Tuning a nanobody against an ABM domain-containing protein

The surface that this nanobody covers lies on an ABM domain-containing protein from Alphaproteobacteria. Helices, strands and a loop supply leucines, alanines, phenylalanines and prolines, making a largely nonpolar patch with a few polar and charged side chains. Nothing here is measured at the bench: structures and outcomes alike are computed.

Target sequence: MTETDSSTVVHLVARLVPRPGKADELAEAITDLLPQVRAEPGCIAYIAHESRDDPGVIVMIEAWANQAALDAHAAAPAFTGLAARFDSLLTEPPTLERLTRLD

Starting nanobody: EVQLLESGGGEVQPGGSLRLSCAASGFWFSMNVMSWYRQAPGKQREWVSTIGMFGTEYYAESVKGRFTISRDNAKNTLYLQMSSLRAEDTAVYYCAKLKTYDLKNVDRPSSYDYWGQGTLVTVKP

This is the structural model for those sequences.
Amino acid sequence: MTETDSSTVVHLVARLVPRPGKADELAEAITDLLPQVRAEPGCIAYIAHESRDDPGVIVMIEAWANQAALDAHAAAPAFTGLAARFDSLLTEPPTLERLTRLD
Amino acid sequence: EVQLLESGGGEVQPGGSLRLSCAASGFWFSMNVMSWYRQAPGKQREWVSTIGMFGTEYYAESVKGRFTISRDNAKNTLYLQMSSLRAEDTAVYYCAKLKTYDLKNVDRPSSYDYWGQGTLVTVKP
């Protein structure tokens, strides 16, 4: 058992590196699911960015109401549908960094 | 080739502690839900604990407060810290990879596509 922090917002950054020739397909796959993810219970922010320093790389900036909301997202159709394509779209696993706000 | 290799089993006295490890290879460990199962002699495999992709921990009632699951994604390793061990914890412990991301039915062995060979934990009478 871990100490439950269900009332604390979970912030994270995800970095997705496309395979050569897959950058446009990755960006389209992500942008297509944004409305569905944003409608999920507990989704506070779900914002896709293209890196200006690493062309084609997608950086997600996310906030979820609590850890339970994030875990539900991982099992939800929008994410699982995207994740099923990761082997063909990405050169490496997404990098995930959980964050604590300083303010 | 997916491989899961458990280690850290052994004999302990009641009330003792052990830390099990599961070294994973051949798949993106950080993107997978992982579980510990156990099988006592003459019994069916029993779900022990699950850790989600984002670190949420789930435990069978029989081990809550005594066992702690954890993962180190940089080392592709799953852990089970066992404490306050009892005779009924004696079993072969297995590391398992869930087929999907869905945490429903983690307590069903059919939900898993890969299993380790197991490591024996013996708690003396």
């Amino acid at each position: 058992m871990t100490e439950t922090d269900s009332s604390t917002v979970v912030h994270l950054v995800a970095r997705l590196v496309p395979r050569p020739g897959k950058a446009d397909e990755l960006a389209e796959a992500i942008t297509d699911l944004l409305p569905q993810v944003r409608a999920e219970p507990g989704c506070i922010a779900y914002i896709a960015h293209e890196s200006r320093d690493d062309p084609g790389v997608i950086v997600m900036i996310e906030a979820w109401a609590n850890q339970a909301a994030l875990d539900a997202h991982a099992a939800a159709p929008a994410f699982t549908g995207l994740a099923a394509r990761f082997d063909s779209l990405l050169t490496e696993p997404p990098t995930l960094e959980r964050l604590t706000r300083l303010d | 080739e997916v491989q899961l290799l458990e280690s850290g089993g052994g004999e302990v006295q009641p009330g003792g502690s052990l830390r099990l490890s599961c070294a994973a290879s051949g798949f993106w460990f950080s993107m997978n839900v992982m579980s510990w199962y156990r099988q006592a002699p003459g019994k069916q495999r029993e779900w022990v604990s699950t850790i989600g992709m984002f670190g949420t921990e789930y435990y069978a009632e029989s081990v809550k407060g005594r066992f702690t699951i954890s993962r180190d994604n940089a080392k592709n390793t799953l852990y089970l810290q066992m404490s306050s061990l009892r005779a009924e914890d004696t079993a072969v412990y297995y590391c398992a990879k869930l087929k999907t991301y869905d945490l429903k039915n983690v307590d069903r062995p059919s939900s898993y596509d890969y299993w380790g060979q197991g490591t024996l934990v013996t708690v003396k009478p």

Residues are numbered sequentially along each chain, without an antibody numbering scheme. In the binder's CDR1, W28 lies against target F86, E92 and P93, and M31 against target F79, F86 and P94. In CDR2, M53 meets target F79, F54 sits among target L12, L70, A74 and L96, T56 hydrogen-bonds to target Q67 and D71, and Y59 touches target M1. In CDR3, Y101 rests on target T80 and A83. All mutations are in the binder, and each variant is made from, and compared with, the best design so far, called the template.

1. Problem: Is predicted binding to the target enhanced by the F54Y+E57I variant? Solution: Yes, enhanced, and it becomes the template. Y54 keeps the phenylalanine's contacts with target L12, L70, A74 and L96 and its backbone hydrogen bond to target R98. Binder position 57 gives up a faint contact with target T2, while binder D102 now meets target A75. Tyrosine preserves the ring that suits this nonpolar pocket, but neither mutation can be credited alone.

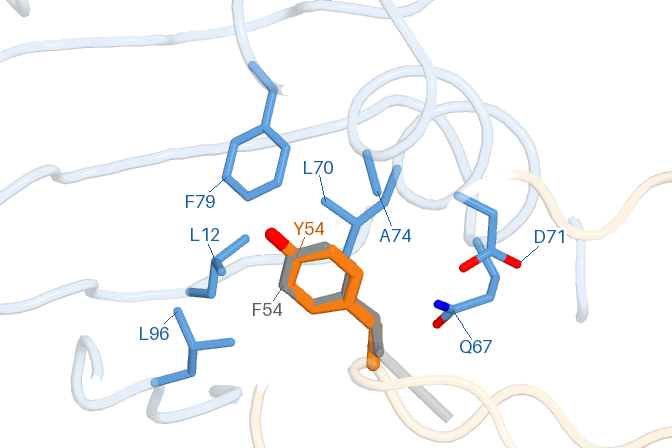
F54Y near target L12, L70, A74 and L96, with the old side chain gray, the new one orange and target residues blue. The close-ups each come from a single predicted structure, whose polar contacts are dashed; the discussion ignores those that don't recur across predictions.

2. Problem: Does the D102M variant enhance binding of the nanobody to the target? Solution: No, it sharply reduces predicted binding. In the template, D102 of CDR3 rests against target A75; with methionine, the binder has no reliable placement. A nonpolar side chain would seem to suit an alanine, so the aspartate may matter for another reason, perhaps the shape of the loop.

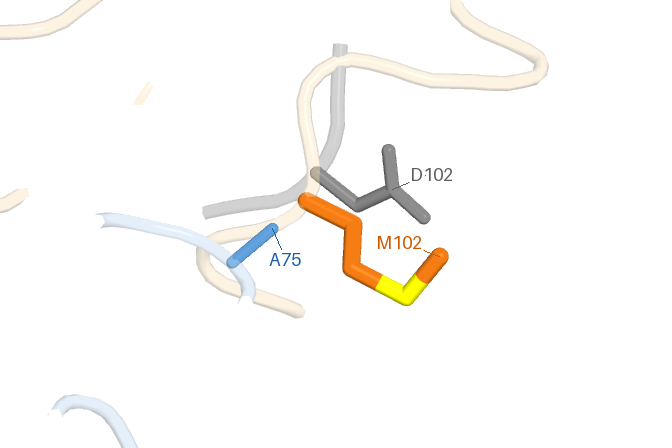
D102M beside target A75.

3. Problem: How does Y54R+Y101R rate as a modification to binding? Solution: Very harmful, the prediction says. Y54 had filled the leucine-lined pocket and Y101 had covered target A74, F79, T80 and A83, whereas the variant finds no convincing fit. Flexible, charged arginines probably suit these mostly nonpolar sites poorly, though their effects cannot be separated.

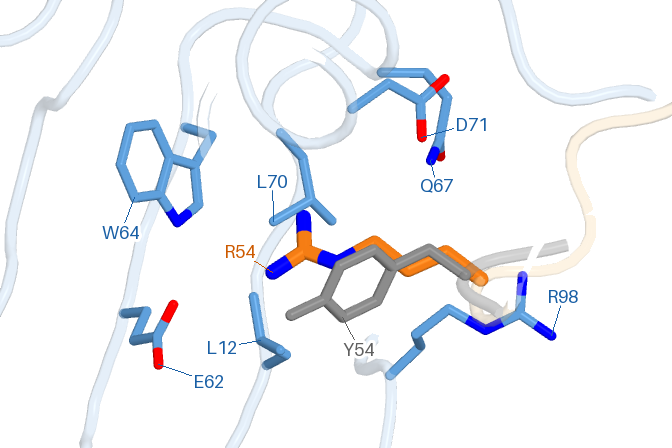
Y54R laid onto the template's pose, near target L12, E62, W64, L70 and R98.

4. Problem: Does the W28Y variant weaken or strengthen the association with the target? Solution: It weakens the modelled association greatly. W28 spans target F86 and the loop residues L90, E92, P93 and P94, and with tyrosine the complex becomes uncertain. Aromatic character alone appears insufficient: the broad indole probably covers this surface in a way that a single ring cannot.

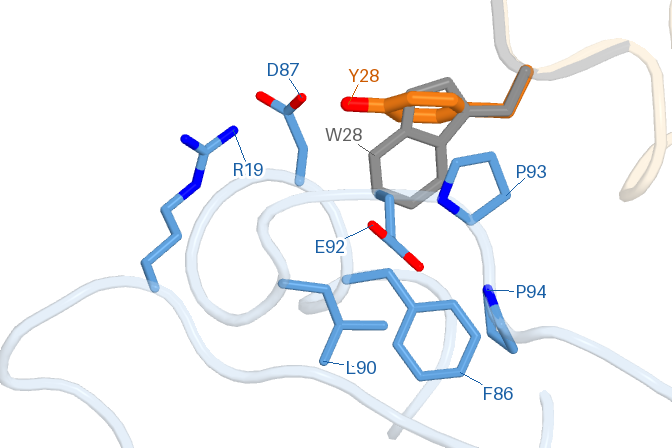
W28Y laid onto the template's pose, near target F86, L90, E92, P93 and P94.

5. Problem: Does binding survive W28F+I57E+Y101F+R108E intact? Solution: No, it is predicted to weaken severely, leaving no dependable arrangement. Binder I57 and R108 have no lasting target contacts in the template, whereas W28 covers the target's proline-containing loop and Y101 its helical surface. Shrinking W28 is a plausible cause, given variant 4, but the other mutations may contribute.

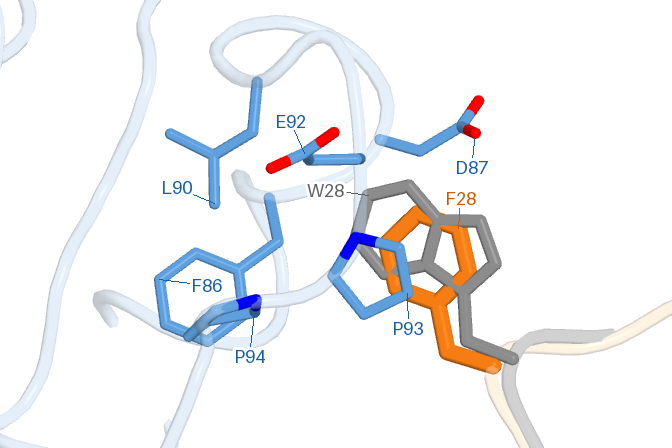
W28F beside target F86, L90, E92, P93 and P94.

6. Problem: Is binding enhanced by the Y54M+G55D+Y101M+D102V variant? Solution: No, computed binding is greatly diminished, and the binder's position is unresolved. The variant removes the rings that meet target L70 and F79, replaces the aspartate at target A75, and adds a charge where glycine grazed target R98. Any attraction between D55 and that arginine apparently fails to compensate.

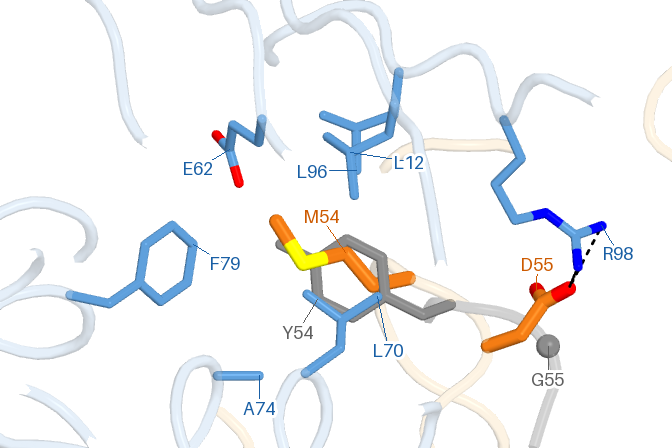
Y54M and G55D among target L12, L70, A74, L96 and R98.

7. Problem: Does the G55Y variant enhance binding to the target? Solution: Yes, it enhances predicted binding and is carried forward. Where the CDR2 glycine only brushed target R98, tyrosine lies against it. An aromatic ring can pack along an arginine's chain or its flat charged tip, which probably explains the gain.

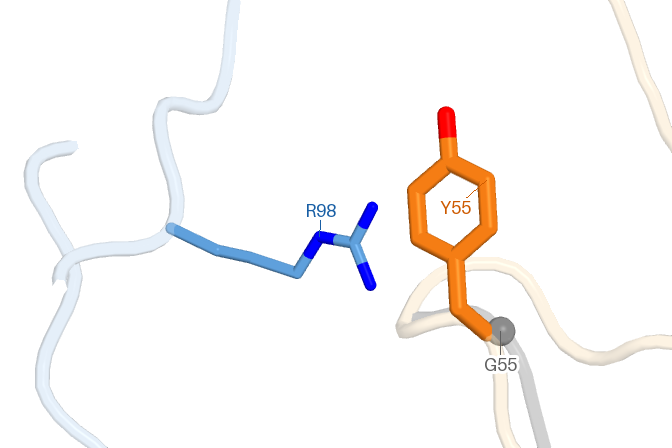
G55Y beside target R98.

8. Problem: How would you rate Y54W+T56S as a change to binding? Solution: Harmful, by the prediction. W54 reaches target H73 and F79 but loses target L12, suggesting that the larger ring sits differently in the pocket. S56 keeps threonine's hydrogen bond to target D71 but merely touches target Q67. Either change could be costly, and a new hydrogen bond from binder Y58 to target D71 does not rescue the pair.

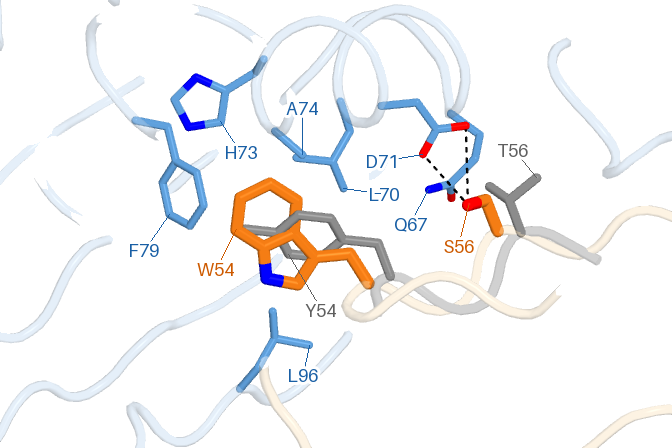
Y54W and T56S among target Q67, L70, D71, H73 and F79.

9. Problem: Does W28K+M31W+Y58E+Y101W weaken or strengthen the association? Solution: It is expected to weaken it drastically, and no credible complex emerges. Y58 only skimmed the target's N-terminus, but W28, M31 and Y101 together covered the surface around target F79, A83, F86 and P94. Losing one indole while adding two where space may be tight could disrupt that fit.

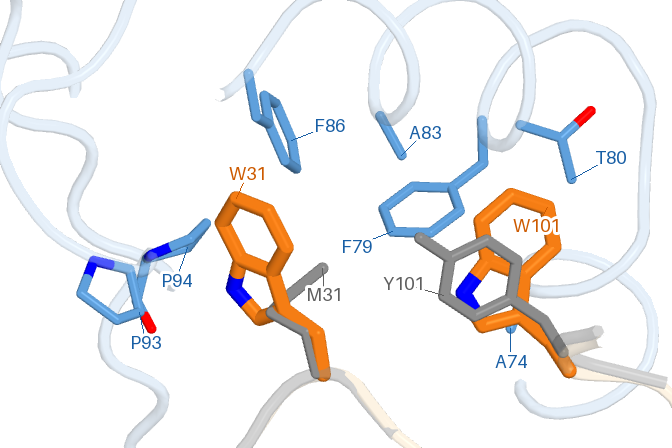
Y101W and M31W laid onto the template's pose, near target F79, A83, F86 and P94.

10. Problem: Does binding come through Y55F+I57E intact? Solution: No, modelled binding weakens. F55 still lies on target R98, while binder position 57 loses a marginal contact with target E3. The contacts explain little; the missing hydroxyl or repulsion between the two glutamates might be responsible.

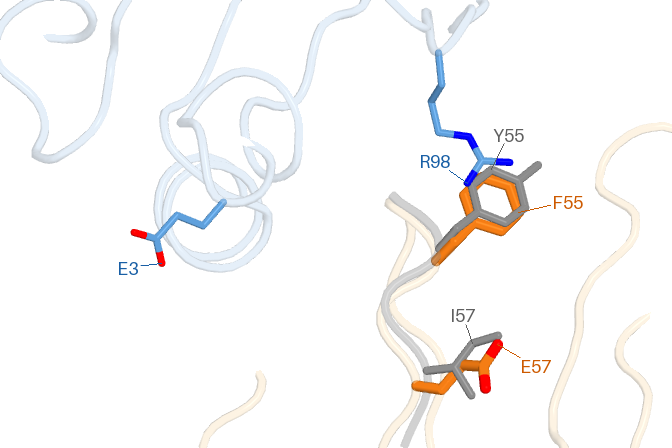
Y55F and I57E with target R98 and E3.

11. Problem: Is binding to the target enhanced by S30W+M31W? Solution: No, predicted binding is much diminished, with no settled docking position. S30 sat at the fringe of target P93 and P94, and M31 fitted against target F79, F86 and P94. Two adjacent tryptophans may be too bulky for this part of CDR1.

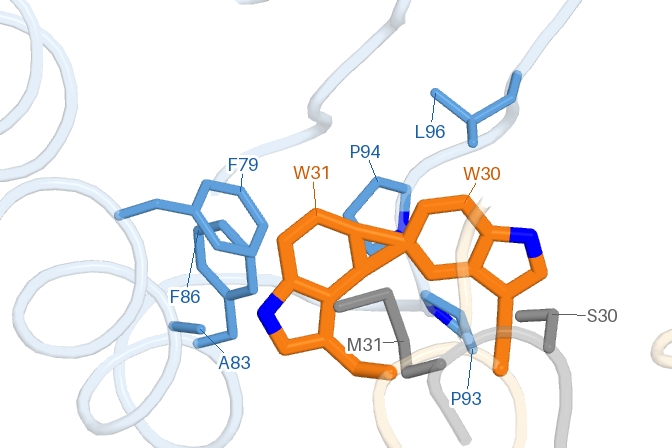
M31W and S30W near target F79, F86, P93 and P94.

12. Problem: Does the T56S+D102Q variant enhance binding? Solution: No, it reduces computed binding by a wide margin. S56 again keeps the hydrogen bond to target D71 and loses the one to target Q67. Q102 still touches target A75, so the contacts hardly account for so large a drop, although variant 2 suggests that losing the aspartate contributes.

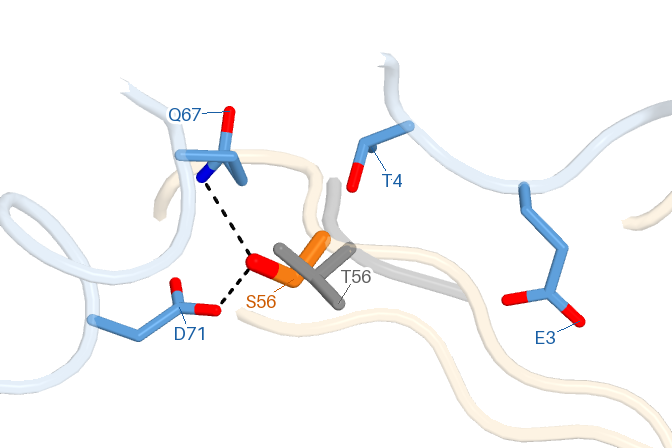
T56S with target Q67, D71, E3 and T4.

13. Problem: How does V33T+Y55G+Y58L+T100G rate as a modification? Solution: Beneficial, according to the prediction, and all four mutations enter the template. Binder positions 33 and 100 make no lasting target contact before or after, L58 loses the tyrosine's light touch on target M1 and E3, and G55 goes back to grazing target R98. The contacts do not explain the gain. Loop shape may be involved, and Y55G need not be helpful by itself.

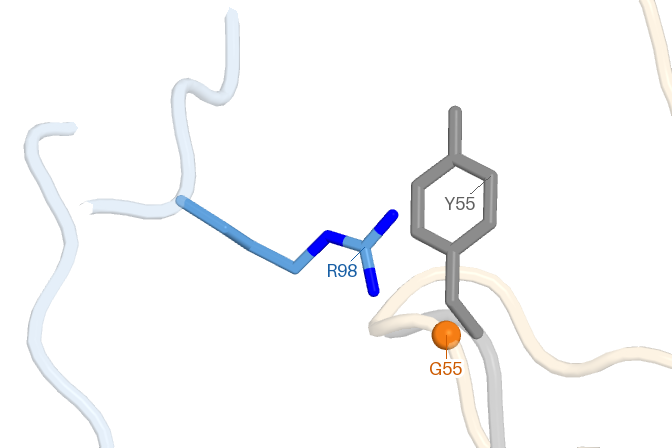
Y55G beside target R98.

14. Problem: Does the S30K+Y59F variant weaken or strengthen the association? Solution: It weakens the predicted association greatly, and the binder cannot be placed reliably. Y59 has no stable target contact in the template, while S30 lies just within reach of target P93 and P94. A long, charged lysine may crowd that loop, though Y59F could also matter.

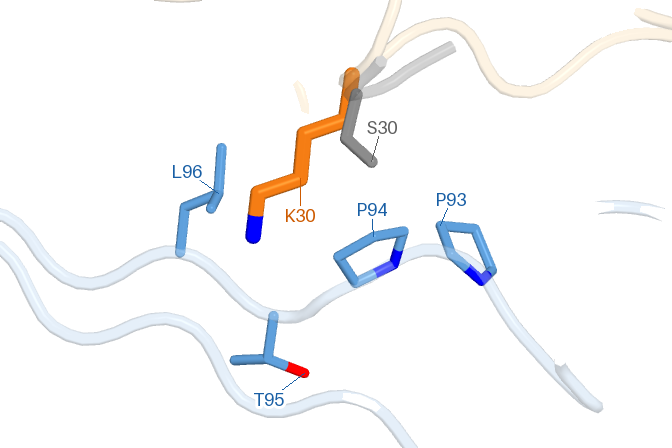
S30K near target P93, P94, T95 and L96.

15. Problem: Does binding survive M31I intact? Solution: Yes, predicted binding is about the same, and the template keeps methionine. Isoleucine meets target F86 and P94 just as methionine does, and binder W28 picks up target L90. A nonpolar side chain of similar size seems to serve equally well.

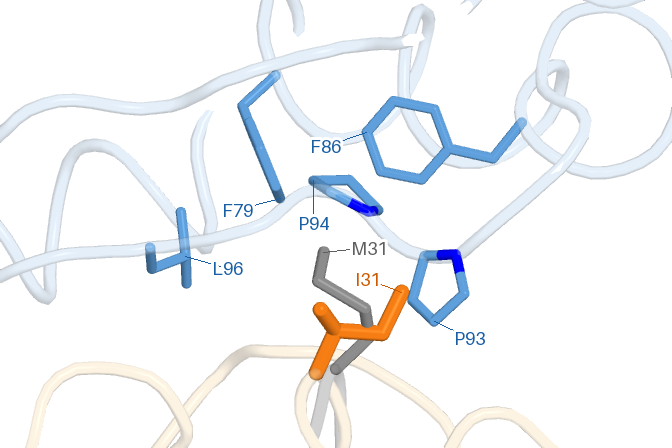
M31I among target F79, F86, P93, P94 and L96.

16. Problem: Is binding enhanced by the G55K+D102Q variant? Solution: No, it is expected to be greatly diminished, with no well-defined complex. Lysine brings a positive charge to where glycine skirted target R98, inviting repulsion, and glutamine replaces the aspartate at target A75. Either or both may be responsible.

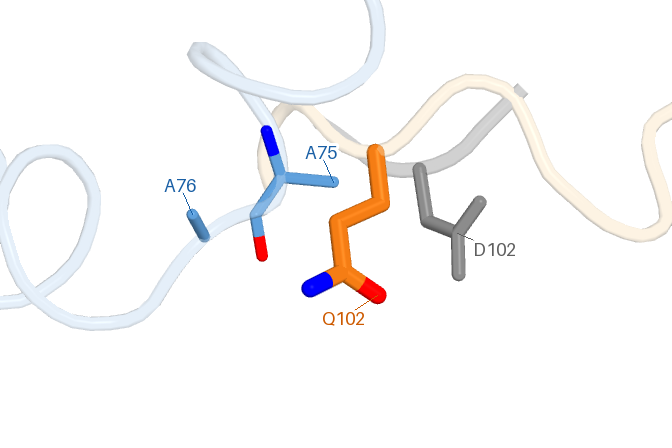
D102Q laid onto the template's pose, beside target A75 and A76.

17. Problem: Does I57P+Y59F+Y101L+D102Q enhance binding to the target? Solution: No, it strongly reduces modelled binding and leaves the binder's placement in doubt. I57 and Y59 make no lasting target contact, though proline could distort CDR2. In CDR3, the variant loses both the ring on target F79 and A83 and the aspartate on target A75, which are plausible but unseparated causes.

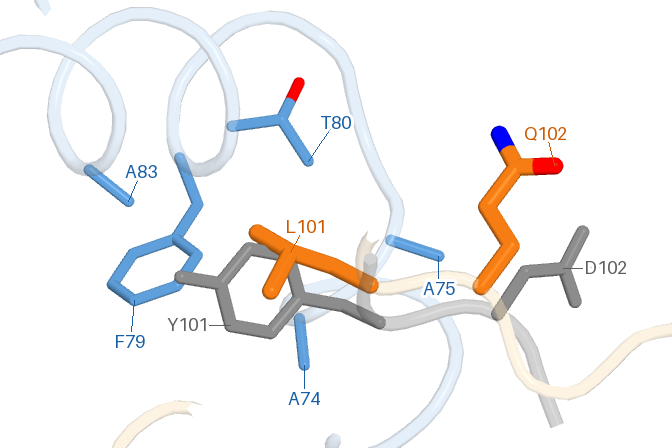
Y101L and D102Q near target A74, A75, F79, T80 and A83.

The best design overall is variant 13, which differs from the start by V33T+F54Y+E57I+Y58L+T100G. Its predicted binding is far better than the starting nanobody's, and its interface is modelled with moderate confidence.

Final nanobody: EVQLLESGGGEVQPGGSLRLSCAASGFWFSMNTMSWYRQAPGKQREWVSTIGMYGTILYAESVKGRFTISRDNAKNTLYLQMSSLRAEDTAVYYCAKLKGYDLKNVDRPSSYDYWGQGTLVTVKP

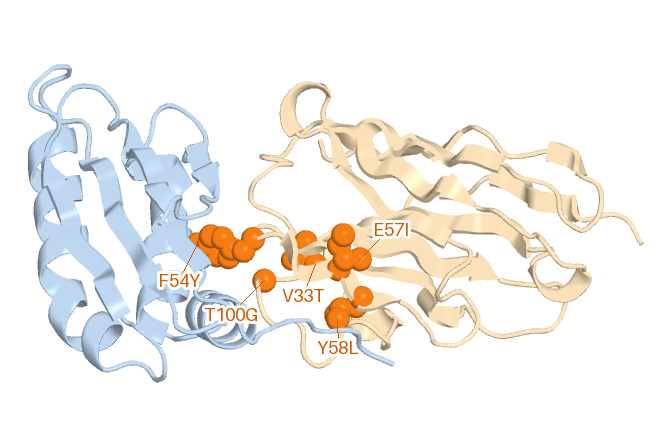
The final complex, with the target pale blue, the binder pale orange and the side chains that differ from the start as orange spheres.

What does this target want from a binder? The predictions favor aromatic side chains of the appropriate size at three sites: W28 over target F86 and the E92 to P94 loop, Y54 in the pocket of target L12, L70, A74 and L96, and Y101 on target F79 and A83. They also favor methionine or isoleucine at binder position 31, T56 with hydrogen bonds to both target Q67 and D71, and D102 beside target A75, with binder L103 resting on target D71. Single mutations support the preferences for W28 and D102, whereas those for Y54, T56 and Y101 rest on combined changes. Tyrosine at binder position 55 helps on its own against target R98, though the best design has glycine there.

The predictions disfavor a smaller ring at binder position 28 and every tested replacement of D102. Less certainly, they argue against large side chains at 30, tryptophan at 31, charges at 54 or 55, serine at 56, glutamate at 57 and replacing Y101. Positions with little target contact remain worth exploring, since a combination of changes there improves predicted binding.